# Nanobody substitutions against an acyl-CoA thioester hydrolase

The target is an acyl-CoA thioester hydrolase from Kurthia, possibly one domain of it.

Target sequence: MLPAYIEDVQTWLADFYYFEDIKVRFCETDLFGHMNNTVPFIYFEQVRTAYMENSGLMAQELEPGVFGVPVMANLHCDYVQQAYYNDVLKVGVKIARIGRSSIDMHYVALKGQEIIFTGTSTVVQMNKNTGKSIAFNNEQLESLTGTVK

Starting nanobody, numbered sequentially along the chain: QVQLVESGGGSVQAGGSLRLSCAASGRTSSFRYMAWFRQAPGKERENVAVIHLAIDLTYYAESVKGRFTISRDNAKNTVYLQMNSLKPEDTAVYYCAADSRRGSSALEPEAYDYWGQGTQVTVSS

The two are predicted to dock like this:
């Protein structure tokens, strides 16, 4: 059964470009030898952060006079199969949709050709002083779309 | 510059096999996907098979599943298409493609920046 955000698995998988290899640690498993159900969110954060840094999307948080910060509006995980200690997962992230002030991100964890879990998140650009959302500017949109000049 | 060179095409009887090769040269380290597409006379170019070069995840068109296999040789930047149980409907020019653009589905020809010249495959009954 497909989650609503996946209309067709092959099409959905075919536009993931960024992956990280993550080995399931012993401390991440429960008494039954299964990866704990909260661990995927840690993997999503790891791969999302690396992806955004490599894309330059995080650079504006630290500059003087910059008010836009990324705020997570939601995180979601769909569990498909169990993962175990020492499994090596290829965890991917992509931008699925670019809104005016937000992006929808999708995640996948693969073991070989098998989907182990999937997920989604929404990141909103917010003014840290007012709490209001901020539309992406043209430079940010070019970065988010991967347009090369 | 990047070049993709297909080989291995030809004529074969229905039920036969062919193996296509696509040798990539030049600045190939950034490629995320390589794919085979085909175009029969009067038809749109269509995806046949795709491979993600970093993780070896593969995709096949429904019409070729179970008959065709995409694979690669890491040492030589070569992608292969093993075509078994060939049918007259498989007759087409087969193109190799390589992807460097994010944000596009690797199943669509618009995602690919680099293309080979094509190799003819003809399957007679």
């Amino acid at each position: 059964m497909l989650p609503a955000y996946i209309e067709d698995v092959q099409t959905w998988l075919a536009d993931f470009y960024y992956f990280e290899d993550i080995k399931v640690r012993f401390c991440e498993t429960d008494l039954f030898g299964h990866m704990n159900n909260t661990v995927p969110f840690i993997y999503f954060e790891q791969v999302r952060t690396a992806y955004m840094e490599n894309s330059g999307l995080m650079a504006q948080e630290l500059e003087p006079g910059v008010f836009g910060v990324p705020v997570m509006a939601n995180l979601h995980c769909d569990y498909v199969q169990q993962a175990y200690y020492n499994d090596v997962l290829k965890v991917g992230v992509k931008i699925a949709r670019i809104g005016r002030s937000s992006i929808d991100m999708h995640y996948v964890a693969l073991k070989g050709q098998e989907i182990i879990f999937t997920g989604t998140s929404t990141v909103v650009q917010m003014n840290k002083n007012t709490g209001k959302s901020i539309a992406f500017n043209n430079e940010q949109l070019e970065s988010l779309t991967g347009t090369v000049k | 510059q990047v070049q993709l060179v297909e080989s291995g095409g030809g004529s074969v009887q229905a039920g036969g096999s062919l193996r296509l090769s696509c040798a990539a040269s030049g600045r190939t380290s950034s490629f995320r996907y390589m794919a085979w597409f085909r175009q029969a006379p009067g038809k749109e170019r269509e995806n046949v098979a795709v491979i993600h070069l970093a993780i070896d995840l593969t995709y096949y068109a429904e019409s070729v599943k179970g008959r065709f296999t995409i694979s690669r040789d890491n040492a030589k930047n070569t992608v292969y298409l093993q075509m078994n149980s060939l049918k007259p409907e498989d007759t087409a020019v087969y193109y190799c493609a390589a992807d460097s653009r994010r944000g596009s589905s690797a199943l669509e020809p618009e995602a690919y920046d680099y293309w080979g010249q094509g190799t003819q495959v003809t399957v007679s009954s």

Every structure and every binding effect described here is a computed prediction; nothing has been measured.

## Y33R

What happens when the tyrosine at position 33, in the nanobody's first binding loop (CDR1), becomes arginine? Predicted affinity increases, and Y33R becomes the incumbent. The tyrosine side chain hydrogen-bonds to the backbone of the target's A14 and F16 and rests against A14 and Y17. Arginine keeps the bond to A14's backbone, adds one to D15's backbone, and still lies on Y17. Its positive charge probably suits a spot beside acidic D15. Nearby, the binder's H52 shifts from the target's F19 to A14.

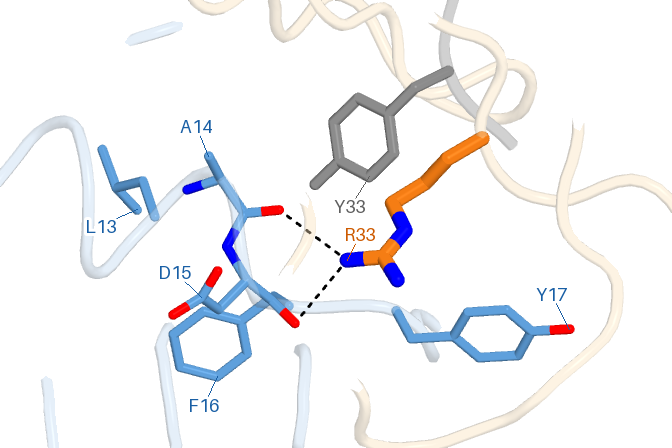
Close-up of Y33R, with the old side chain in gray, the new one in orange and the target's L13, A14, D15, F16 and Y17 in blue. Here and below, any dashes link polar atoms that lie close in one sampled model; the text goes by what most predictions agree on, which may be fewer bonds.

## I55W/S105H

Can position 55, in the second loop (CDR2), take tryptophan while S105, in the third (CDR3), takes histidine? Predicted binding is far weaker, so the incumbent stays. In it, I55 sits against the target's F19 and K90, and the S105 side chain hydrogen-bonds to D15. For the variant, the model finds no placement it can trust, so there are no new contacts to read. Tryptophan's extra bulk may be a problem, but histidine arrives with it and the two effects can't be separated.

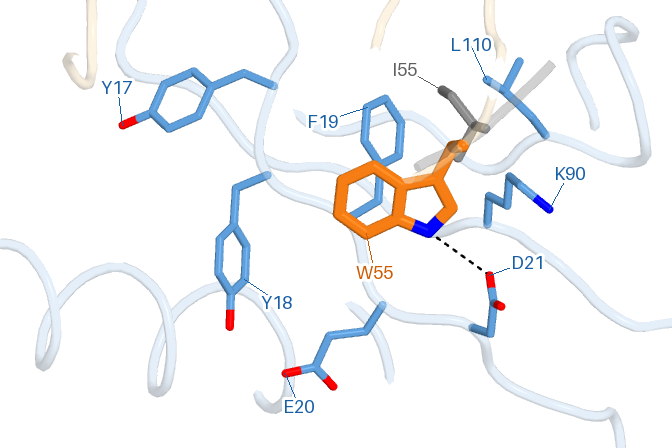
Close-up of I55W, with the target's Y17, Y18, F19, E20, D21, K90 and L110.

## S100T/A106L

What if two small CDR3 residues each grow, S100 to threonine and A106 to leucine? This pair is predicted to impair binding severely, and the incumbent is kept. S100 has no lasting contact with the target. A106 does: it lies against A14, and its backbone hydrogen-bonds to D15. Again the variant yields no reliable placement. Leucine may be too large for the space alanine fills, though the pair doesn't prove it.

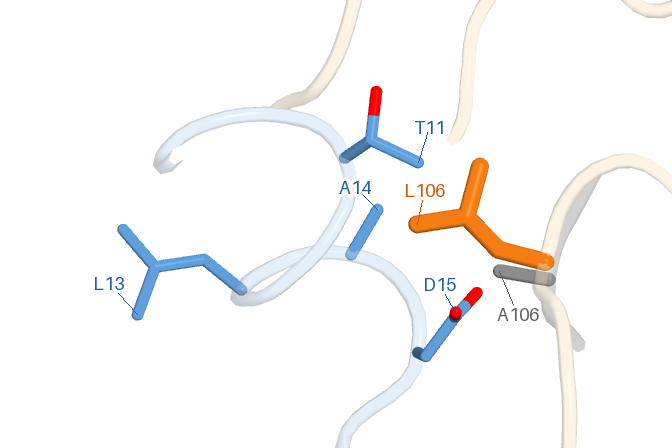
Close-up of A106L, the variant laid onto the earlier design's pose, with the target's T11, L13, A14 and D15.

## Y59R/R101M

Does arginine serve at position 59 of CDR2, if R101 in CDR3 becomes methionine at the same time? It doesn't appear to: predicted affinity decreases, and the incumbent stands. Y59 covers the target's Q10, T11 and A14, whereas R59 lies on Q10 and hydrogen-bonds to T11. R101 loses its backbone hydrogen bond to Y17 and its packing against G146, leaving M101 only grazing Y17. Losing the aromatic ring at 59 may hurt, but the change at 101 could contribute as well.

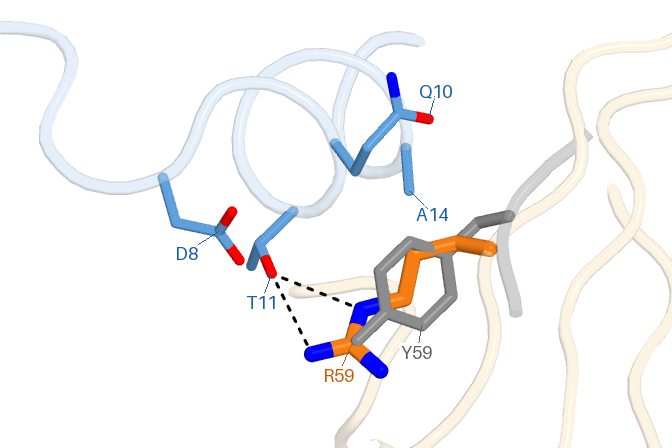
Close-up of Y59R, with the target's D8, Q10, T11 and A14.

## D99N/A106D

How does CDR3 respond when D99 becomes asparagine and A106 becomes aspartate? Predicted binding is much weaker, and the incumbent remains. D99 makes no steady contact, while A106 still rests on the target's A14 with its backbone bonded to D15. No dependable placement emerges for the variant. Aspartate is larger than alanine and would bring a negative charge close to acidic D15, a plausible source of repulsion, although D99N can't be ruled out.

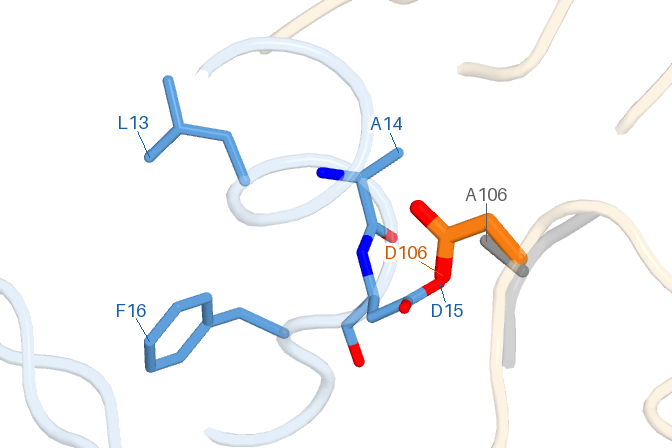
Close-up of A106D, the variant laid onto the earlier design's pose, with the target's L13, A14, D15 and F16.

## G103Y/S105R

What do larger CDR3 side chains do, with G103 changed to tyrosine and S105 to arginine? They are predicted to improve binding, and this variant is the new incumbent. G103 merely brushes the target, but Y103 packs against I95, I98 and T145. At 105, serine's hydrogen bond to D15 gives way to a salt bridge between arginine and the same residue. Added aromatic surface and opposite charges both offer sensible explanations; the pair doesn't say which matters more.

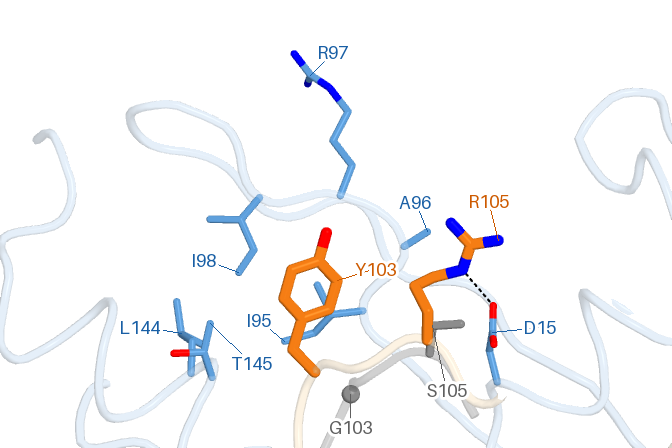
Close-up of G103Y and S105R, with the target's D15, I95, A96, R97, I98, L144 and T145.

## R32N/H52V

Can smaller side chains do better, asparagine for R32 in CDR1 and valine for H52 in CDR2? By a large margin, yes: predicted affinity increases strongly, and the pair is carried forward. N32 keeps its place on the target's Y17 but gives up V148. H52 had hydrogen-bonded to the backbone of A14 and F16; V52 instead makes nonpolar contact with A14 and Y17. Meanwhile the binder's R102 gains packing on S55 and T147 and a hydrogen bond to S55's backbone. Valine's nonpolar surface may suit this patch, but the gain belongs to the pair.

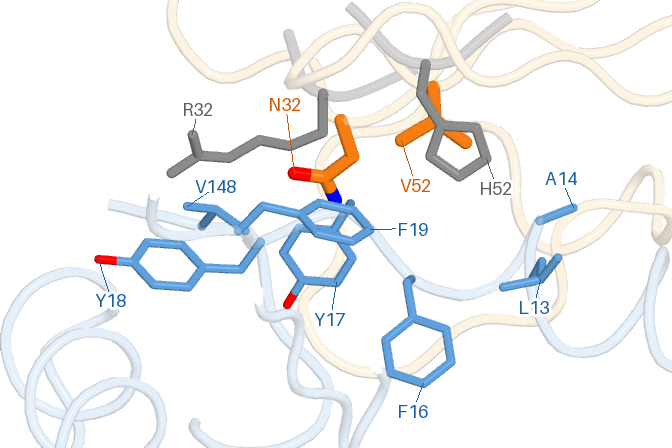
Close-up of R32N and H52V, with the target's L13, A14, F16, Y17, Y18, F19 and V148.

## R102G

How much rests on the side chain of R102 in CDR3, if glycine replaces it? Enough that predicted binding is weaker without it, so the incumbent stays. The arginine side chain hydrogen-bonds to the backbone of the target's S55, S143 and T147 and packs among S55, L57, L144, T147 and V148. Glycine keeps only a backbone hydrogen bond to Y17. With no side chain, it can't replace the rest, which probably explains the loss. As a lone substitution, this result belongs to position 102.

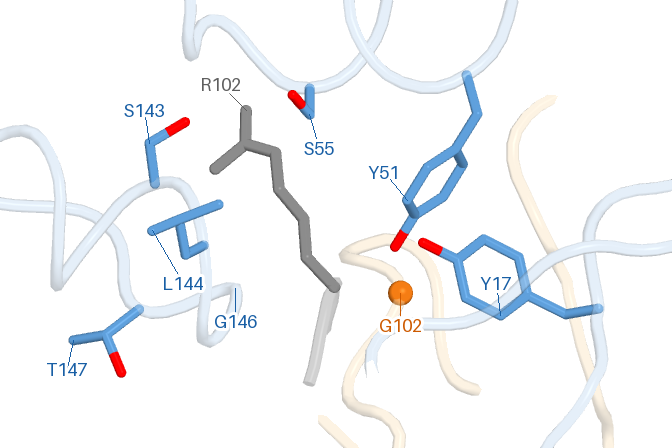
Close-up of R102G, with the target's Y17, Y51, S55, S143, L144, G146 and T147.

## V52G/I55P

What if CDR2 gives up side-chain surface, with V52 changed to glycine and I55 to proline? The variant is predicted to bind far more weakly, and the incumbent holds. V52's contacts with the target's A14 and Y17 vanish. I55's packing on F19 and K90 shrinks to a light touch on K90. L57 reaches F19 and Y59 reaches A14, apparently without making up the difference. Lost nonpolar surface is the likely reason, shared between two positions.

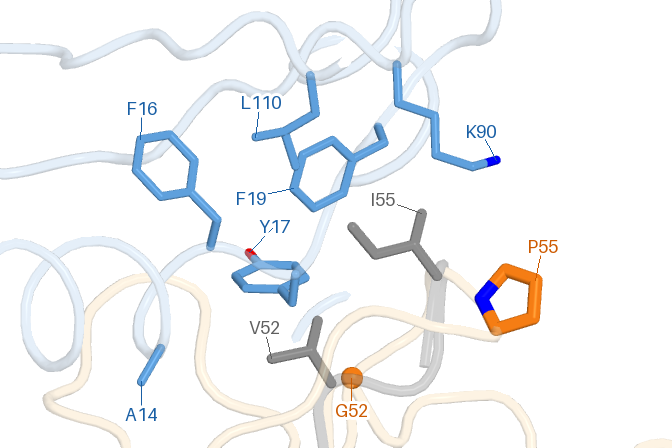
Close-up of V52G and I55P, with the target's A14, F16, Y17, F19, K90 and L110.

## F31L/Y103F

Does Y103 in CDR3 need its hydroxyl group, or will phenylalanine do, with F31 in CDR1 becoming leucine alongside? Predicted affinity is essentially unchanged, so the incumbent is retained. Position 31 has no steady contact before or after. F103 packs against the same target residues as the tyrosine: I95, A96, R97, I98 and T145. The aromatic ring seems to do most of the work here, with the hydroxyl adding little.

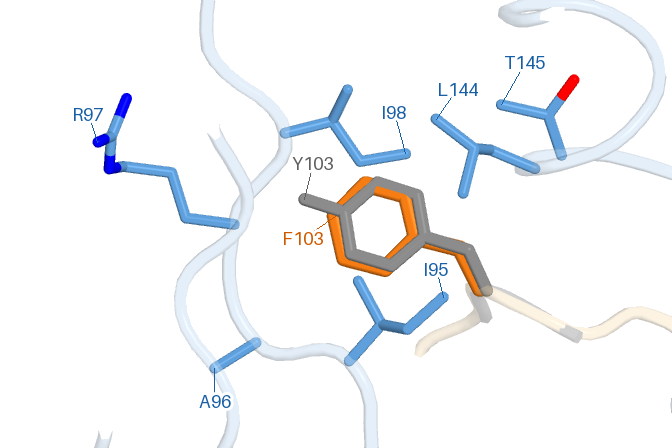
Close-up of Y103F, with the target's I95, A96, R97, I98, L144 and T145.

## L57F/L107V

Is there anything to gain from a larger L57 in CDR2, as phenylalanine, and a smaller L107 in CDR3, as valine? Predicted binding holds level, and the incumbent is not replaced. L57 touches the target's L13, while F57 spreads across Q10, L13 and A14. L107's packing on T11 fades to a glancing contact in V107. Gain and loss may cancel, or neither may count for much; all the side chains involved are nonpolar.

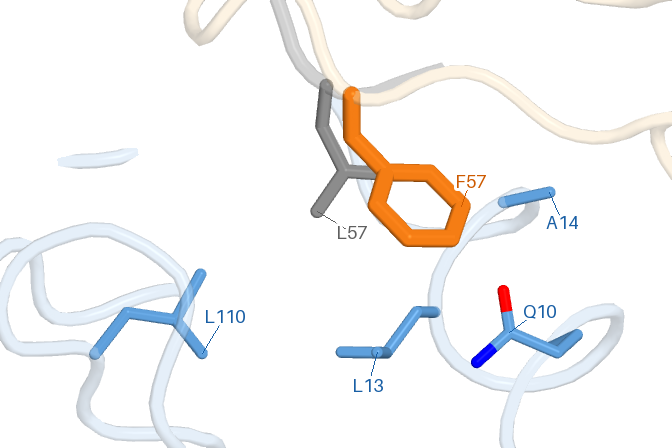
Close-up of L57F, with the target's Q10, L13, A14 and L110.

## N32F/Y59Q

What follows if an aromatic ring is added at position 32 in CDR1 while another is removed from 59 in CDR2, by way of phenylalanine and glutamine? Predicted affinity decreases, and the incumbent stays. F32 reaches the target's V148 as well as Y17. Q59 keeps Q10 but trades T11 for A14. R102 also loses its hydrogen bonds to the backbone of S55 and T147. Replacing the ring at 59 with a polar chain may be costly, yet F32 could equally have disturbed R102.

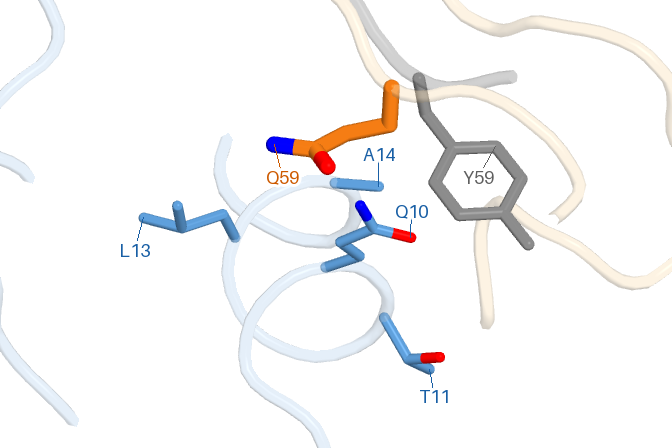
Close-up of Y59Q, with the target's Q10, T11, L13 and A14.

## R101L/R105Y

Do the arginines at 101 and 105 in CDR3 matter, if they become leucine and tyrosine? Together they seem to, because predicted binding is far weaker and the incumbent is kept. Yet the contacts hardly move. Position 101 skims the target's Y17, T145, G146 and T147 either way, losing only a touch on V148, and position 105 stays loosely near D15. These changes don't account for so large a drop. Losing two positive charges, one of them near acidic D15, is a possible cause.

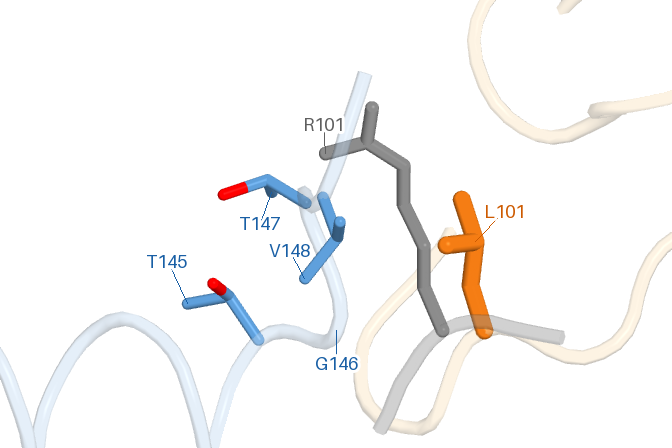
Close-up of R101L, with the target's T145, G146, T147 and V148.

## R101K/Y103R

Could position 103 work with a charged side chain, arginine for tyrosine, while R101 becomes lysine? Predicted binding is weaker, and the incumbent survives. Y103 lies across the target's I95, A96, R97, I98 and T145. R103 packs only on I98 and hydrogen-bonds to A96's backbone. A flexible charged chain probably suits this largely nonpolar strand less well than an aromatic ring. Lysine keeps the charge at 101 and a similar loose contact, but its share remains unknown.

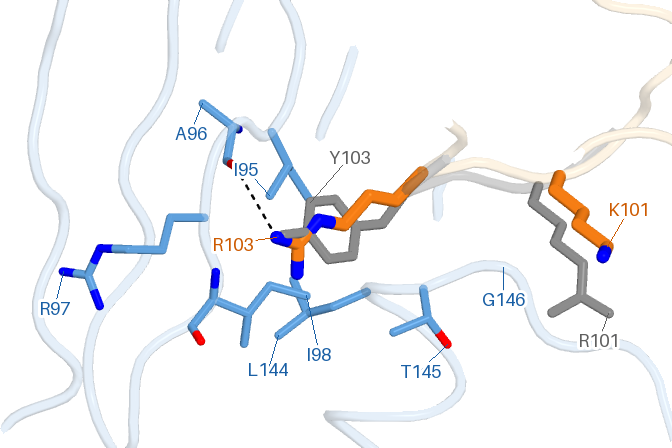
Close-up of R101K and Y103R, with the target's I95, A96, R97, I98, L144, T145 and G146.

## S100R/Y103F

What does a long arginine add at position 100 in CDR3, when Y103 also becomes phenylalanine? Nothing noticeable: predicted affinity stays about where it was, and so does the incumbent. R100 gains packing on the target's T147 and preserves the backbone-to-backbone hydrogen bond with V148. F103 repeats every contact of the tyrosine. The new contact at T147 may simply be worth little, and the ring at 103 again appears sufficient without its hydroxyl.

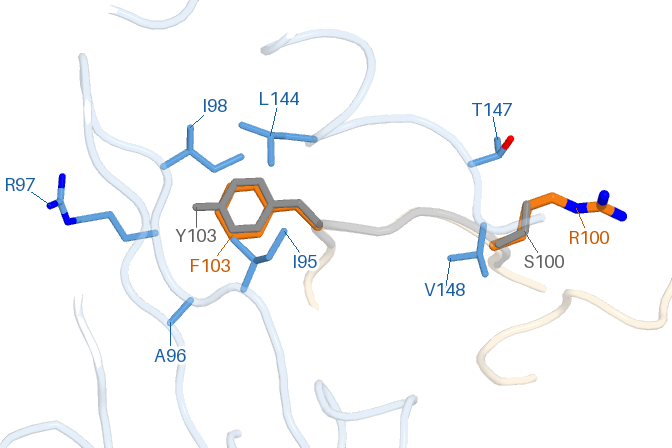
Close-up of S100R and Y103F, with the target's I95, A96, R97, I98, L144, T147 and V148.

## Y59L

With nothing else changed, can leucine stand in for Y59 in CDR2? Not fully, since the substitution is predicted to impair binding; the incumbent stays. Leucine still packs on the target's Q10, but contacts A14 instead of T11. Elsewhere, R102 loses its hydrogen bond to S55's backbone and its packing on L144. Because leucine is nonpolar too, the loss suggests that tyrosine's ring or hydroxyl matters, beyond mere greasiness.

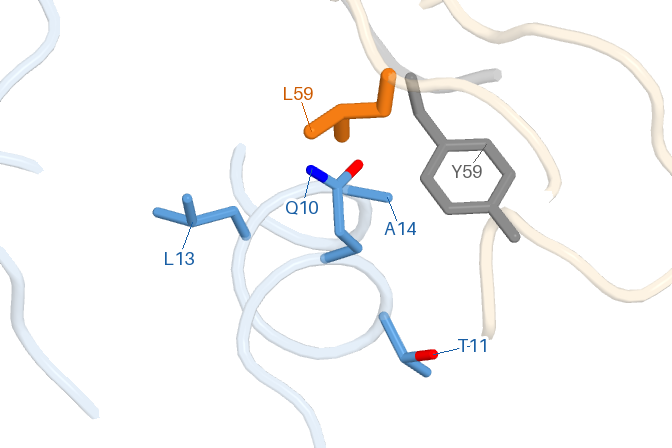
Close-up of Y59L, with the target's Q10, T11, L13 and A14.

## I55Y/R102L

Might tyrosine at 55 in CDR2 make up for leucine at 102 in CDR3? Predicted binding is far weaker, and the incumbent remains. Y55 actually gains contacts: it packs on the target's F19, D21 and K90 and hydrogen-bonds to F19's backbone. L102 still packs on S55, L144 and V148, but its nonpolar side chain can't form the arginine's hydrogen bonds to S55, S143 and T147. That loss is a likely contributor. V52 also leaves A14, and L57 leaves L13 for F19, so the blame can't be assigned cleanly.

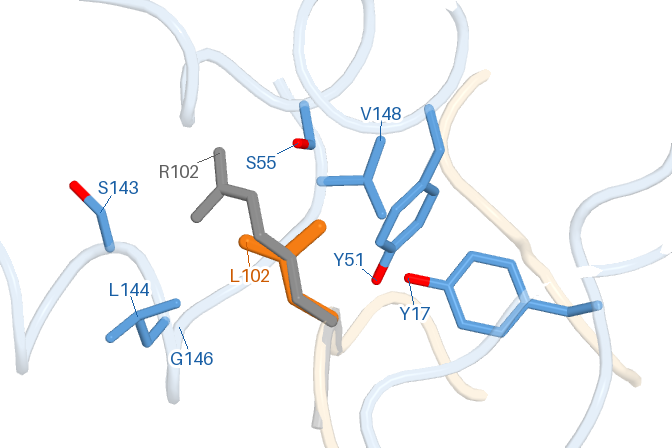
Close-up of R102L, with the target's Y17, Y51, S55, S143, L144, G146 and V148.

## I55Q/D113G

Will a polar side chain do at position 55 in CDR2, glutamine for isoleucine, with D113 in CDR3 becoming glycine? The pair is predicted to impair binding badly, leaving the incumbent in place. Q55 remains on the target's F19 and hydrogen-bonds to K90. D113 had only skimmed T147, and glycine loses even that. V52 drops its contact with A14, and L57 moves from L13 to F19. Polar glutamine may be a poorer match for F19, though that alone hardly explains so large a decline.

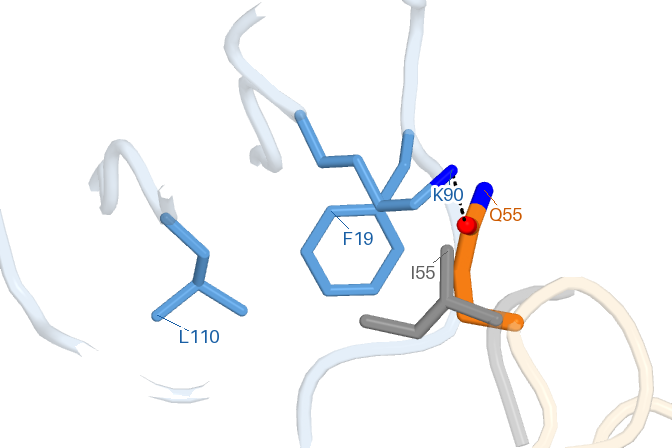
Close-up of I55Q, with the target's F19, K90 and L110.

## The design that remains

The best design overall carries R32N, Y33R, H52V, G103Y and S105R, and its predicted binding is far stronger than that of the starting nanobody.

Final nanobody: QVQLVESGGGSVQAGGSLRLSCAASGRTSSFNRMAWFRQAPGKERENVAVIVLAIDLTYYAESVKGRFTISRDNAKNTVYLQMNSLKPEDTAVYYCAADSRRYSRALEPEAYDYWGQGTQVTVSS

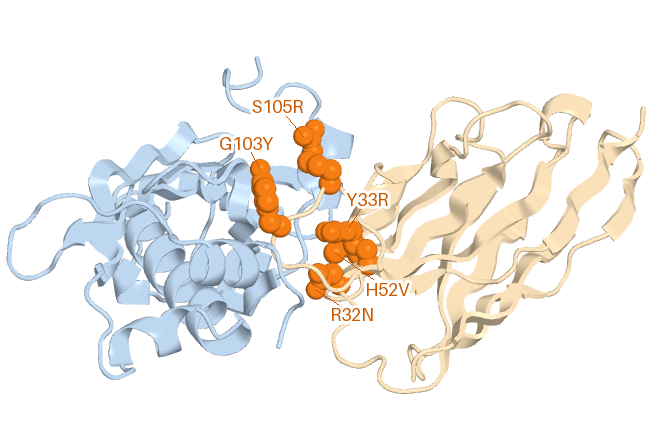
The whole final complex, with the target in pale blue, the binder in pale orange and the side chains that differ from the start as orange spheres.

## What this target wants from a binder

The predictions favor a nanobody that uses all three loops. Around the target's A14, D15 and Y17, they favor arginine at 33, and asparagine at 32 together with valine at 52, a pair never separated.

At 59, keep tyrosine. Leucine alone weakens predicted binding, and arginine and glutamine fare no better in pairs. At 102, keep arginine, whose side chain reaches the backbone of S55, S143 and T147; glycine alone is worse, and leucine fails in company.

Against the strand from I95 to I98, choose an aromatic side chain at 103. Tyrosine and phenylalanine look interchangeable, while arginine does worse alongside R101K.

Other lessons are less certain, because the edits came in pairs. Isoleucine at 55 seems to suit F19 and K90: tryptophan, proline, tyrosine and glutamine all accompany large losses. Alanine at 106 is best left small, given the failures with leucine and aspartate. Positive charge at 101 and 105 looks worth keeping, most clearly near D15.

Positions 31, 57, 100 and 107 tolerate some changes without predicted gain. New contacts alone are a poor guide: what the predictions favor is side chains that suit their surroundings without disturbing their neighbors.